How does an antibody grip a mostly helical surface where small hydrophobic side chains sit among charged, polar and aromatic ones? It has to cover the greasy parts without burying polar groups that are left with no partner. That is the problem posed by our target, the H15 domain of histone H1 from Dictyostelium discoideum.

The target: NHPTYQVMISTAIAHYKDRTGSSQPAIIKYIEANYNVAPDTFKTQLKLALKRLVAKGTLTMVKASYKLSE

Our starting antibody Fv: VH: EVQLVQSGAEVKKPGESLKISCKGSGYTFSYYPIGWVRQMPGKGLEWMGYIIPKFGYSRYSEKFKVQVTISADKSISTAYLQWSSLKASDTAMYYCARSALGASSIHVYGVWGQGTLVTVSS VL: DIVMTQTPLSLSVTPGQPASISCRSSQSLQNKYGTNYLHWYLQKPGQSPQLLIYEASNRASGVPDRFSGSGSGTDFTLKISRVEAEDVGVYYCMQGLQVPPTFGQGTKVEIK

Backbone model:
């Protein structure tokens, strides 16, 4: 009952696009507000997805925040 | 300025197909959900579904899930609502809308198209 | 689906007088962070809906301060401190907590 983590993370960051990136807590709050995620596993899976997406170049990490790469 | 401009009014017969459009401007179209809302003549508002154009991810109200298709062409900043076979009961005003910035939910609609009136009659 | 019930369905107000519209949901609209996913829209005659209040009490950009929202959980109120001619139309509450988002039936506000 939710899209992939890439979709959820990317839309969360786009929601805050006018800023210098989105922190992990902001991304969590946006996703929990808009999608049905499993509370026991969500935060772990999100952290793994953020690492993978930074490693792939889909996201850029600036300090403790994440931006969509271009 | 952010705008959503919808295609013009339609007069159709039962059984005909139809695709109406909603073109966004003044913002980066592809990442922001576009919702569709129906208003039958003299009635209130009904949410139909939304799409995230970048990913083609859509979600439907169960009521509309088999009745319409929501799609988008991000290259021209346009979302679509489409019927394969119209019924007289599809006569309504159809609005597209984009979520408001600053709210935590994608279901806070801060920008609305002007509406597309669809009339289906024999 | 979450059912949204508005009262009254119709309201006739003398200009300059206050107006109040109630919205009740069939289940709580409050999330674990305390945010109430209740939003108010105005649809003026012949126009698209426009956002007035989001998350129960926040005025949308450009909305006059005579409009205020309050409430939490299942019971919410929209107030207009002094109704003006431009305020006529149909007011809708909407919950945005669960898919599908659902609207109240609407409250038609007229000037008498």
């Amino acid at each position: 009952n939710h899209p992939t983590y890439q979709v959820m993370i990317s839309t969360a960051i786009a929601h805050y696009k006018d800023r210098t990136g989105s922190s992990q807590p902001a991304i969590i709050k946006y996703i929990e507000a808009n999608y049905n995620v499993a509370p026991d596993t969500f935060k772990t899976q999100l952290k793994l997805a953020l690492k993978r997406l930074v490693a792939k170049g889909t996201l850029t990490m600036v300090k403790a925040s994440y931006k969509l790469s271009e | 300025e952010v705008q959503l401009v919808q295609s013009g009014a339609e007069v159709k017969k039962p059984g005909e197909s139809l695709k109406i459009s909603c073109k966004g401007s003044g913002y980066t179209f592809s990442y922001y959900p576009i919702g569709w809302v129906r208003q039958m003549p003299g009635k209130g508002l009904e949410w139909m579904g939304y799409i995230i154009p970048k990913f083609g991810y859509s979600r439907y109200s169960e009521k509309f899930k088999v009745q319409v298709t929501i799609s988008a062409d991000k290259s021209i900043s346009t979302a679509y609502l489409q019927w394969s076979s119209l019924k007289a009961s599809d006569t309504a005003m159809y609005y597209c809308a984009r979520s408001a910035l600053g709210a935590s939910s994608i279901h806070v609609y801060g920008v609305w198209g002007q509406g597309t009136l669809v009339t289906v009659s024999s | 689906d979450i059912v949204m019930t508005q009262t009254p369905l119709s309201l006739s107000v003398t200009p300059g007088q206050p107006a109040s519209i109630s919205c009740r949901s069939s289940q709580s609209l409050q999330n674990k962070y305390g945010t109430n996913y209740l939003h108010w829209y105005l649809q003026k005659p012949g126009q698209s809906p426009q956002l007035l209040i989001y998350e129960a009490s926040n005025r949308a950009s450009g909305v006059p301060d005579r409009f205020s929202g309050s409430g939490s959980g299942t019971d919410f109120t929209l107030k207009i401190s002094r109704v003006e001619a431009e305020d006529v139309g149909v007011y809708y509450c909407m919950q945005g907590l669960q898919v599908p988002p659902t609207f109240g039936q609407g409250t038609k506000v007229e000037i008498k």

Every structure and effect here comes from computing and comparing predicted interfaces, and none is measured. Numbering is sequential along each chain, and antibody residues are marked heavy or light. We compare each candidate with the reference, the best design so far.

## Candidate 1

We begin with light Y37→Q, at a tyrosine resting on target A33. Predicted affinity is about the same. Glutamine makes no lasting contact, so this packing seems dispensable.

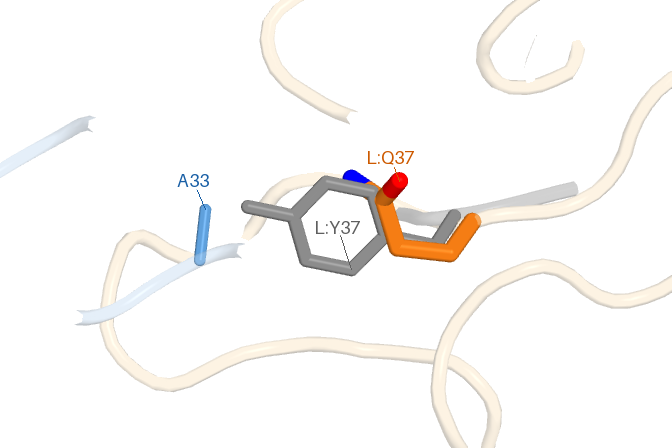
Light Y37→Q with target A33, the old side chain in gray, the new in orange and the target in blue. Only one of the repeated predictions is pictured each time, with dashes for its possible hydrogen bonds; the text goes by what most predictions agree on, which may be fewer bonds.

## Candidate 2

Heavy T28→Q changes a residue with no steady hold on the target. Computed binding stays level. Glutamine finds no partner either, which probably explains why.

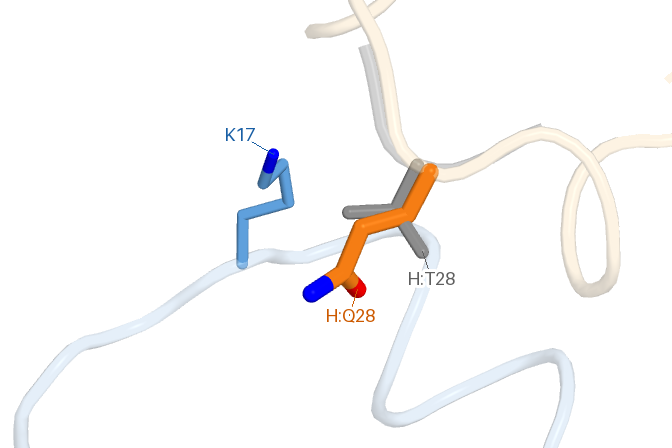
Heavy T28→Q with target K17.

## Candidate 3

Heavy S104→I replaces a CDR-H3 serine whose backbone hydrogen-bonds to target N34. Predicted affinity is far higher, and this becomes the reference. Isoleucine keeps the bond and adds packing against target K29, Y30 and A33. A lysine's carbon stem, an aromatic ring and a methyl group plausibly make a hydrophobic patch that serine is too small and polar to cover.

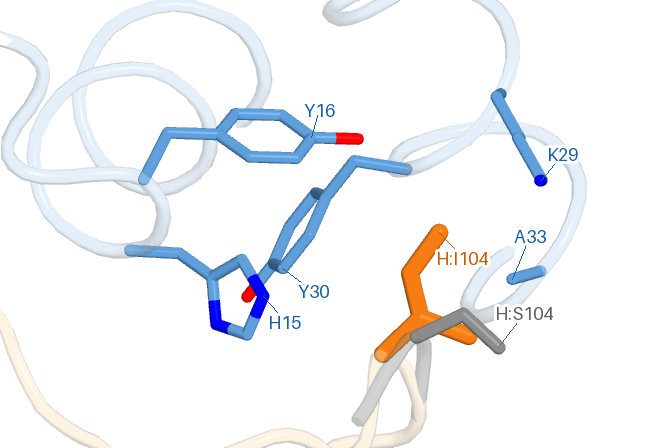
Heavy S104→I with target K29, Y30 and A33.

## Candidate 4

In heavy L101→S + A103→S, the leucine has no stable contact and the alanine grazes target H15. Computed binding hardly moves. Heavy S103 makes a backbone hydrogen bond to target H15, and heavy S101 brushes target H15 and K17. Such polar contacts may only repay the cost of displacing water.

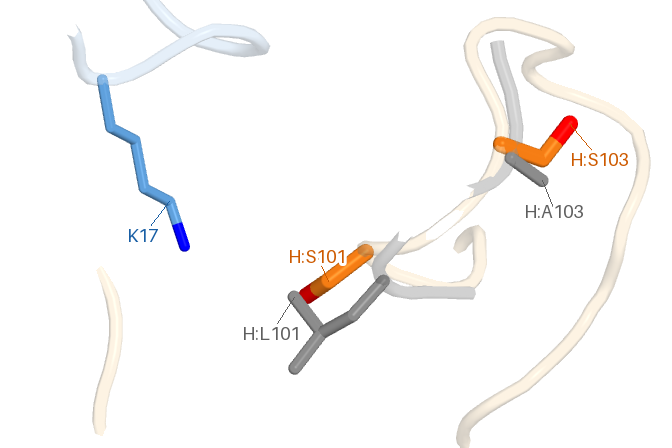
Heavy L101→S + A103→S with target K17.

## Candidate 5

Now take heavy Y32→N + I104→A + I106→A. The tyrosine hydrogen-bonds to the backbone of target A14, heavy I104 covers the hydrophobic patch, and heavy I106 lies against target N34. Computed binding goes down sharply. Both alanines keep their backbone bonds to target N34, but the patch is uncovered and the A14 bond is gone. Either loss could contribute.

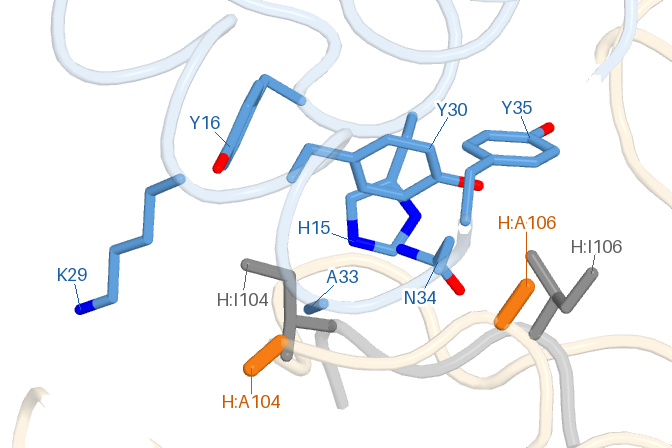
Heavy I104→A + I106→A with target K29, Y30, A33 and N34.

## Candidate 6

Heavy Y57→W + I104→F enlarges the residues on target P3 and on the patch. Predicted affinity is much lower. Tryptophan touches target H2 as well as P3, while phenylalanine leaves the patch for target H15 and Y16. The ring may fit poorly where isoleucine sits, though we cannot separate the mutations.

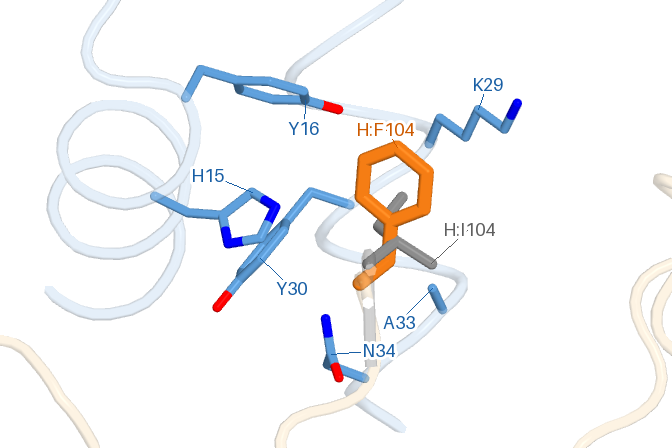
Heavy I104→F with target H15, Y16, K29, Y30 and A33.

## Candidate 7

Light Y37→W alters a tyrosine that, in this reference, touches target A33 and hydrogen-bonds to its backbone. Computed binding goes down steeply. No reliable bound arrangement emerges, so crowding by the larger ring is only a guess.

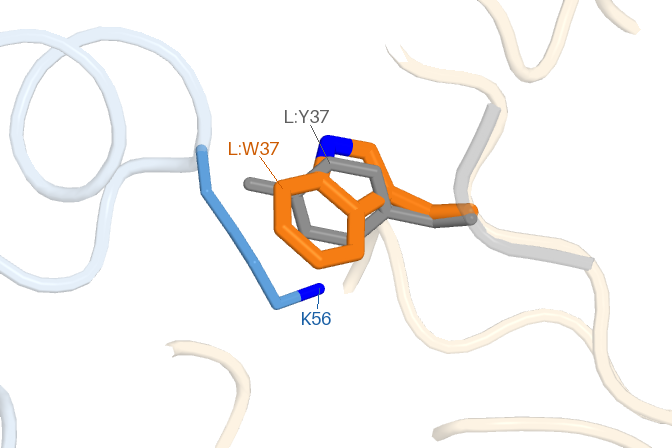
Light Y37→W with target K56, the old binder overlaid on the new pose.

## Candidate 8

Heavy A103→T + I106→L changes residues that graze target H15 and hold target N34, respectively. Predicted affinity is lower. Leucine keeps the N34 contacts and threonine brushes target Y30, but heavy I104 loses target Y30 and A33. The loop seems to shift at that neighbour's expense.

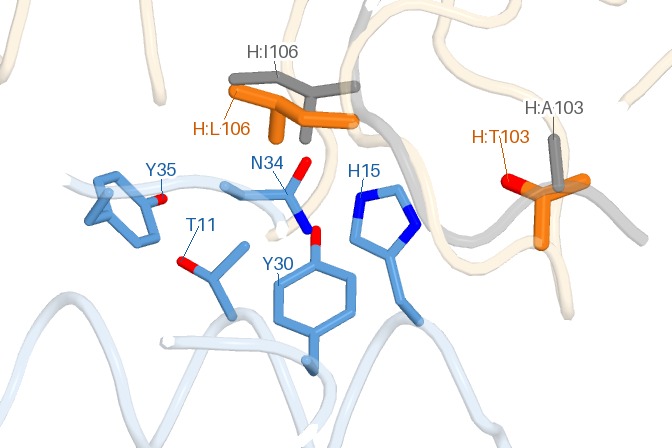
Heavy A103→T + I106→L with target H15, Y30 and N34.

## Candidate 9

With heavy F55→T + S105→T, we replace a ring lying on target V7 and S10 and a serine skimming target N34. Computed binding goes far down. The complex is too uncertain to read, though losing the ring's hydrophobic cover is a plausible cause.

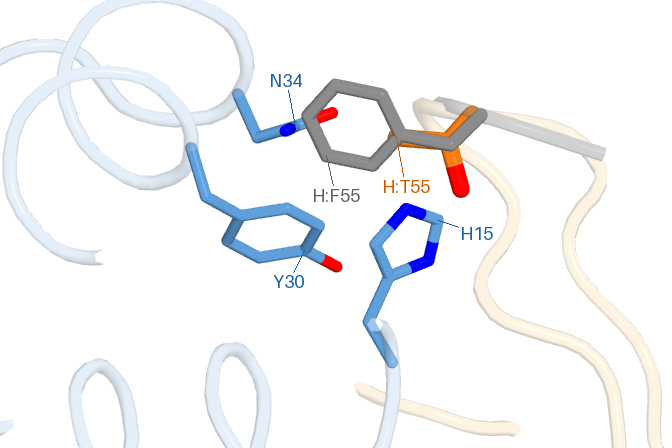
Heavy F55→T with target H15, Y30 and N34, the old binder overlaid on the new pose.

## Candidate 10

Heavy I106→H + light K32→N + light Y33→N spans both chains. The isoleucine holds target N34, while the lysine forms a salt bridge and the tyrosine a hydrogen bond with target E32. Predicted affinity is far lower. Histidine adds contacts with target Y30 and Y35, but neither asparagine engages E32. Abandoning that carboxylate probably outweighs any gain.

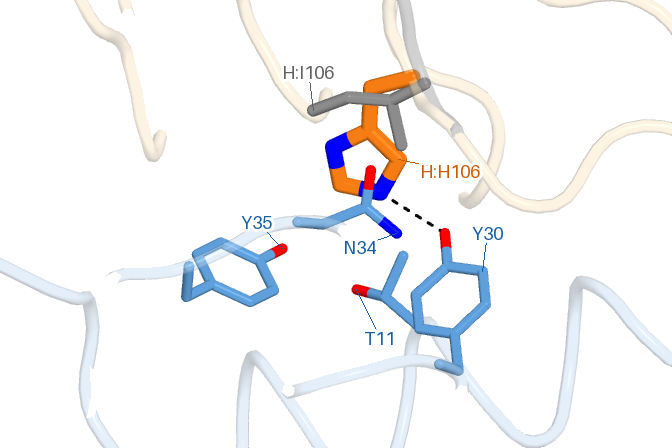
Heavy I106→H with target Y30, N34 and Y35.

## Candidate 11

Heavy Y31→M + I104→F swaps the tyrosine spanning target S10, A14 and L68, along with the isoleucine on the patch. Computed binding goes down heavily, and the antibody has no dependable placement. Disturbing two packing sites may simply be too much.

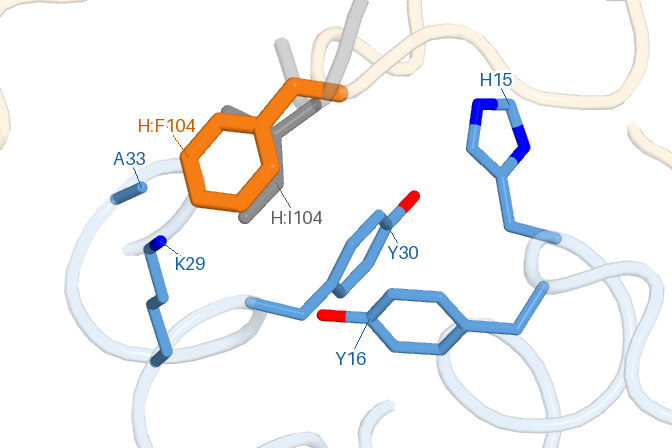
Heavy I104→F with target H15, Y16, K29, Y30 and A33.

## Candidate 12

Heavy Y31→I + heavy I104→Y + light K32→R changes those same packing residues, plus the lysine paired with target E32. Predicted affinity is again much lower. Without a trustworthy structure, the contacts cannot tell us which mutation matters.

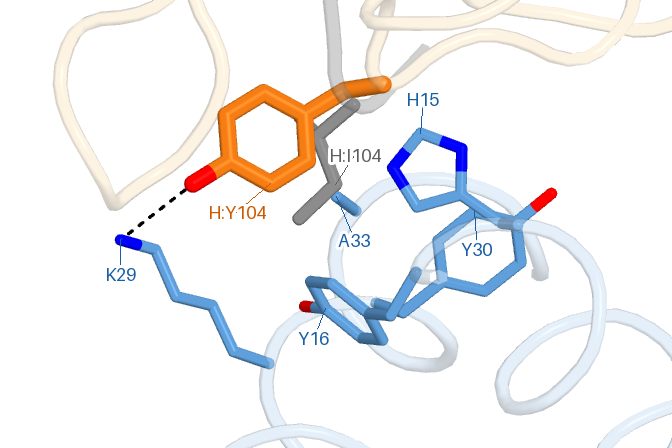
Heavy I104→Y with target H15, Y16, K29, Y30 and A33.

## Candidate 13

Light K32→R + Y37→M replaces partners of target E32 and A33. Computed binding is essentially unchanged. Arginine preserves the salt bridge, while methionine only grazes A33. Either positive side chain appears to serve opposite the glutamate.

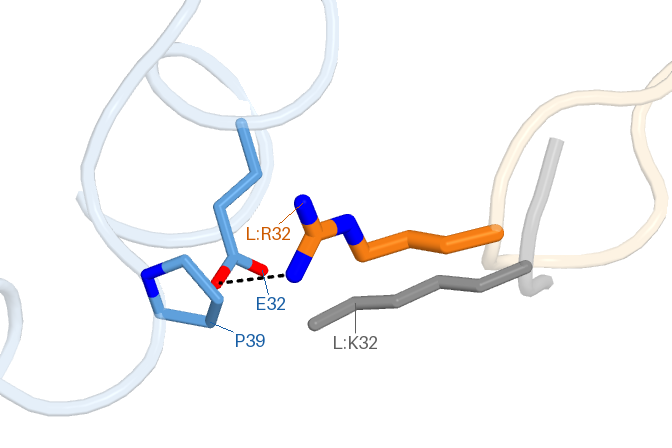
Light K32→R with target E32 and P39.

## Candidate 14

Heavy I104→A, on its own, shortens the side chain touching target K29, Y30 and A33. Predicted affinity is far lower. We get no reliable view of the new contacts, but the mutation is isolated, and a methyl group is presumably too small for the patch.

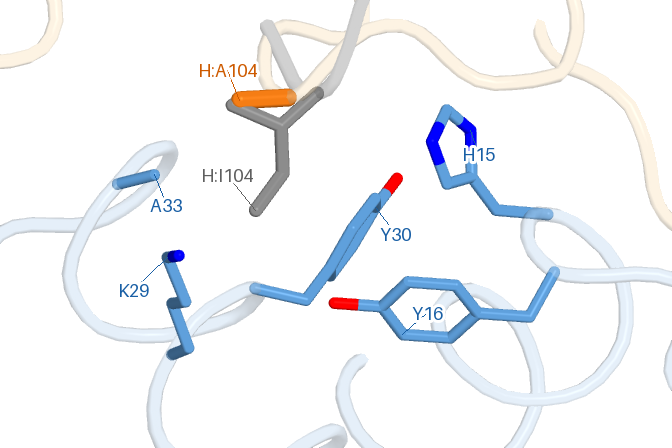
Heavy I104→A with target K29, Y30 and A33.

## Candidate 15

Heavy Y32→L exchanges the tyrosine bonded to the backbone of target A14. Computed binding goes down. Leucine rests against A14, but its side chain cannot hydrogen-bond, suggesting that this spot prefers a polar tip.

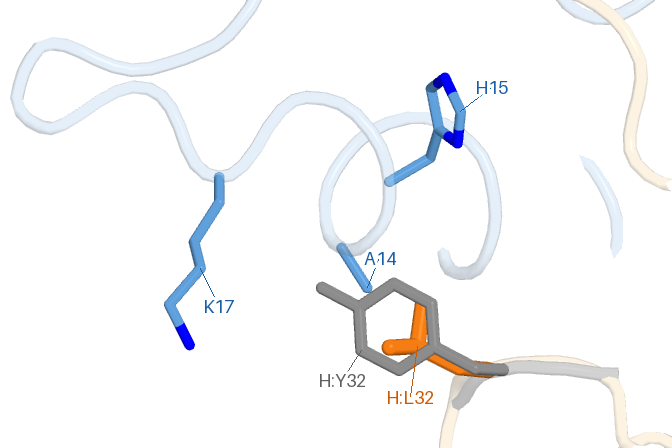
Heavy Y32→L with target A14, H15 and K17.

## Candidate 16

In heavy I52→E + light Y37→L, the old residues contact target T11 and A33, respectively. Predicted affinity is much lower, with no convincing pose. Since light 37 tolerates glutamine and methionine, the likelier cause is a charge at the packing site of heavy 52, though that is not tested alone.

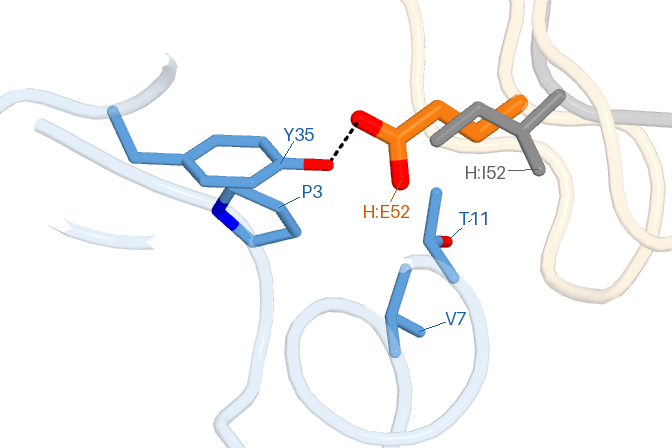
Heavy I52→E with target P3, V7, T11 and Y35.

## Candidate 17

Heavy Y32→R + light Q30→L replaces the tyrosine bonded to target A14 and a glutamine with no regular contact. Computed binding goes up, and both mutations join the reference. Arginine just brushes target H15, and leucine finds no steady partner, so the contacts do not explain the gain.

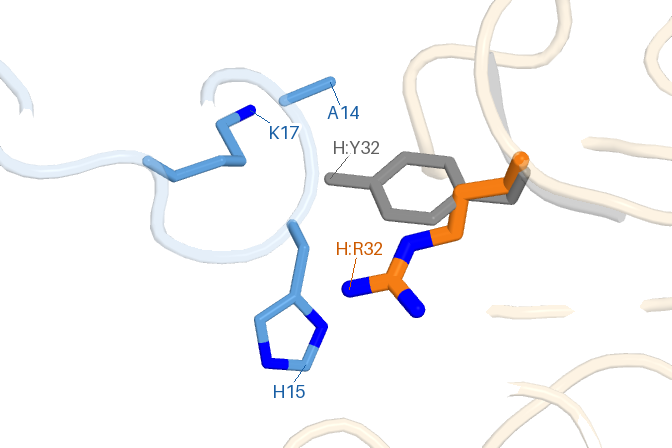
Heavy Y32→R with target A14, H15 and K17.

## Candidate 18

Consider heavy A100→H + A103→S + I106→M. The first residue has no stable contact, the second grazes target H15, and the third holds target N34. Predicted affinity is slightly higher, and all three are carried forward. Histidine skims target H15, serine's backbone bonds to it, and methionine keeps N34 while reaching target Y35. That flexible reach may help, but no single mutation can take the credit.

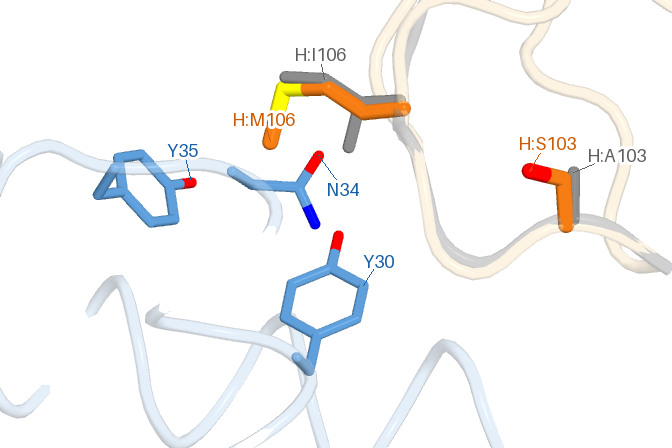
Heavy A103→S + I106→M with target Y30, N34 and Y35.

## What this target wants

The best design overall carries heavy Y32→R + A100→H + A103→S + S104→I + I106→M and light Q30→L. Its predicted affinity is far higher than at the start, and its interface is modelled with moderate confidence.

Its sequence: VH: EVQLVQSGAEVKKPGESLKISCKGSGYTFSYRPIGWVRQMPGKGLEWMGYIIPKFGYSRYSEKFKVQVTISADKSISTAYLQWSSLKASDTAMYYCARSHLGSISMHVYGVWGQGTLVTVSS VL: DIVMTQTPLSLSVTPGQPASISCRSSQSLLNKYGTNYLHWYLQKPGQSPQLLIYEASNRASGVPDRFSGSGSGTDFTLKISRVEAEDVGVYYCMQGLQVPPTFGQGTKVEIK

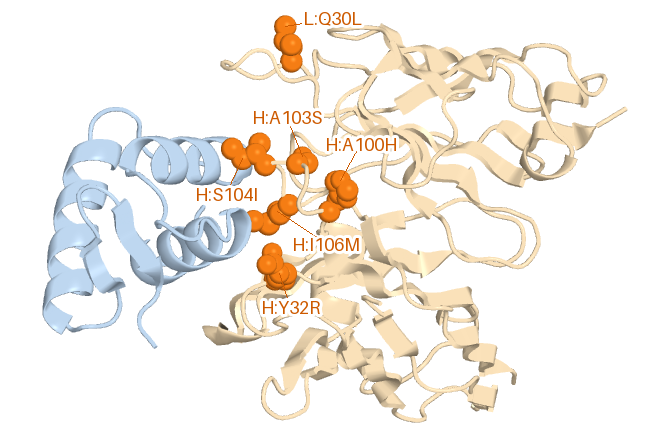
The whole final complex, with the target pale blue, the binder pale orange and side chains that differ from the start as orange spheres.

Above all, the predictions favor isoleucine at heavy 104, a branched hydrophobic side chain over target K29, Y30 and A33. Beside it, the backbones of heavy 104 and 106 bond to target N34, with isoleucine or methionine suiting heavy 106. Aromatic residues at heavy 31, 55 and 57 cover target P3 and the helix face from Q6 to A14. They look worth keeping, although they are only changed alongside other mutations.

Among the polar contacts, the predictions favor a positive charge at light 32 and tyrosine at light 33, both facing target E32. Heavy 32 seems to want a long hydrogen-bond donor: in the final model its arginine reaches the backbone of target A14, despite the like charge of target K17 nearby.

The predictions argue against a small residue at heavy 104, leucine at heavy 32 and tryptophan at light 37. More tentatively, they disfavor aromatic rings at heavy 104, a negative charge at heavy 52, and loop mutations that pull heavy I104 off its patch.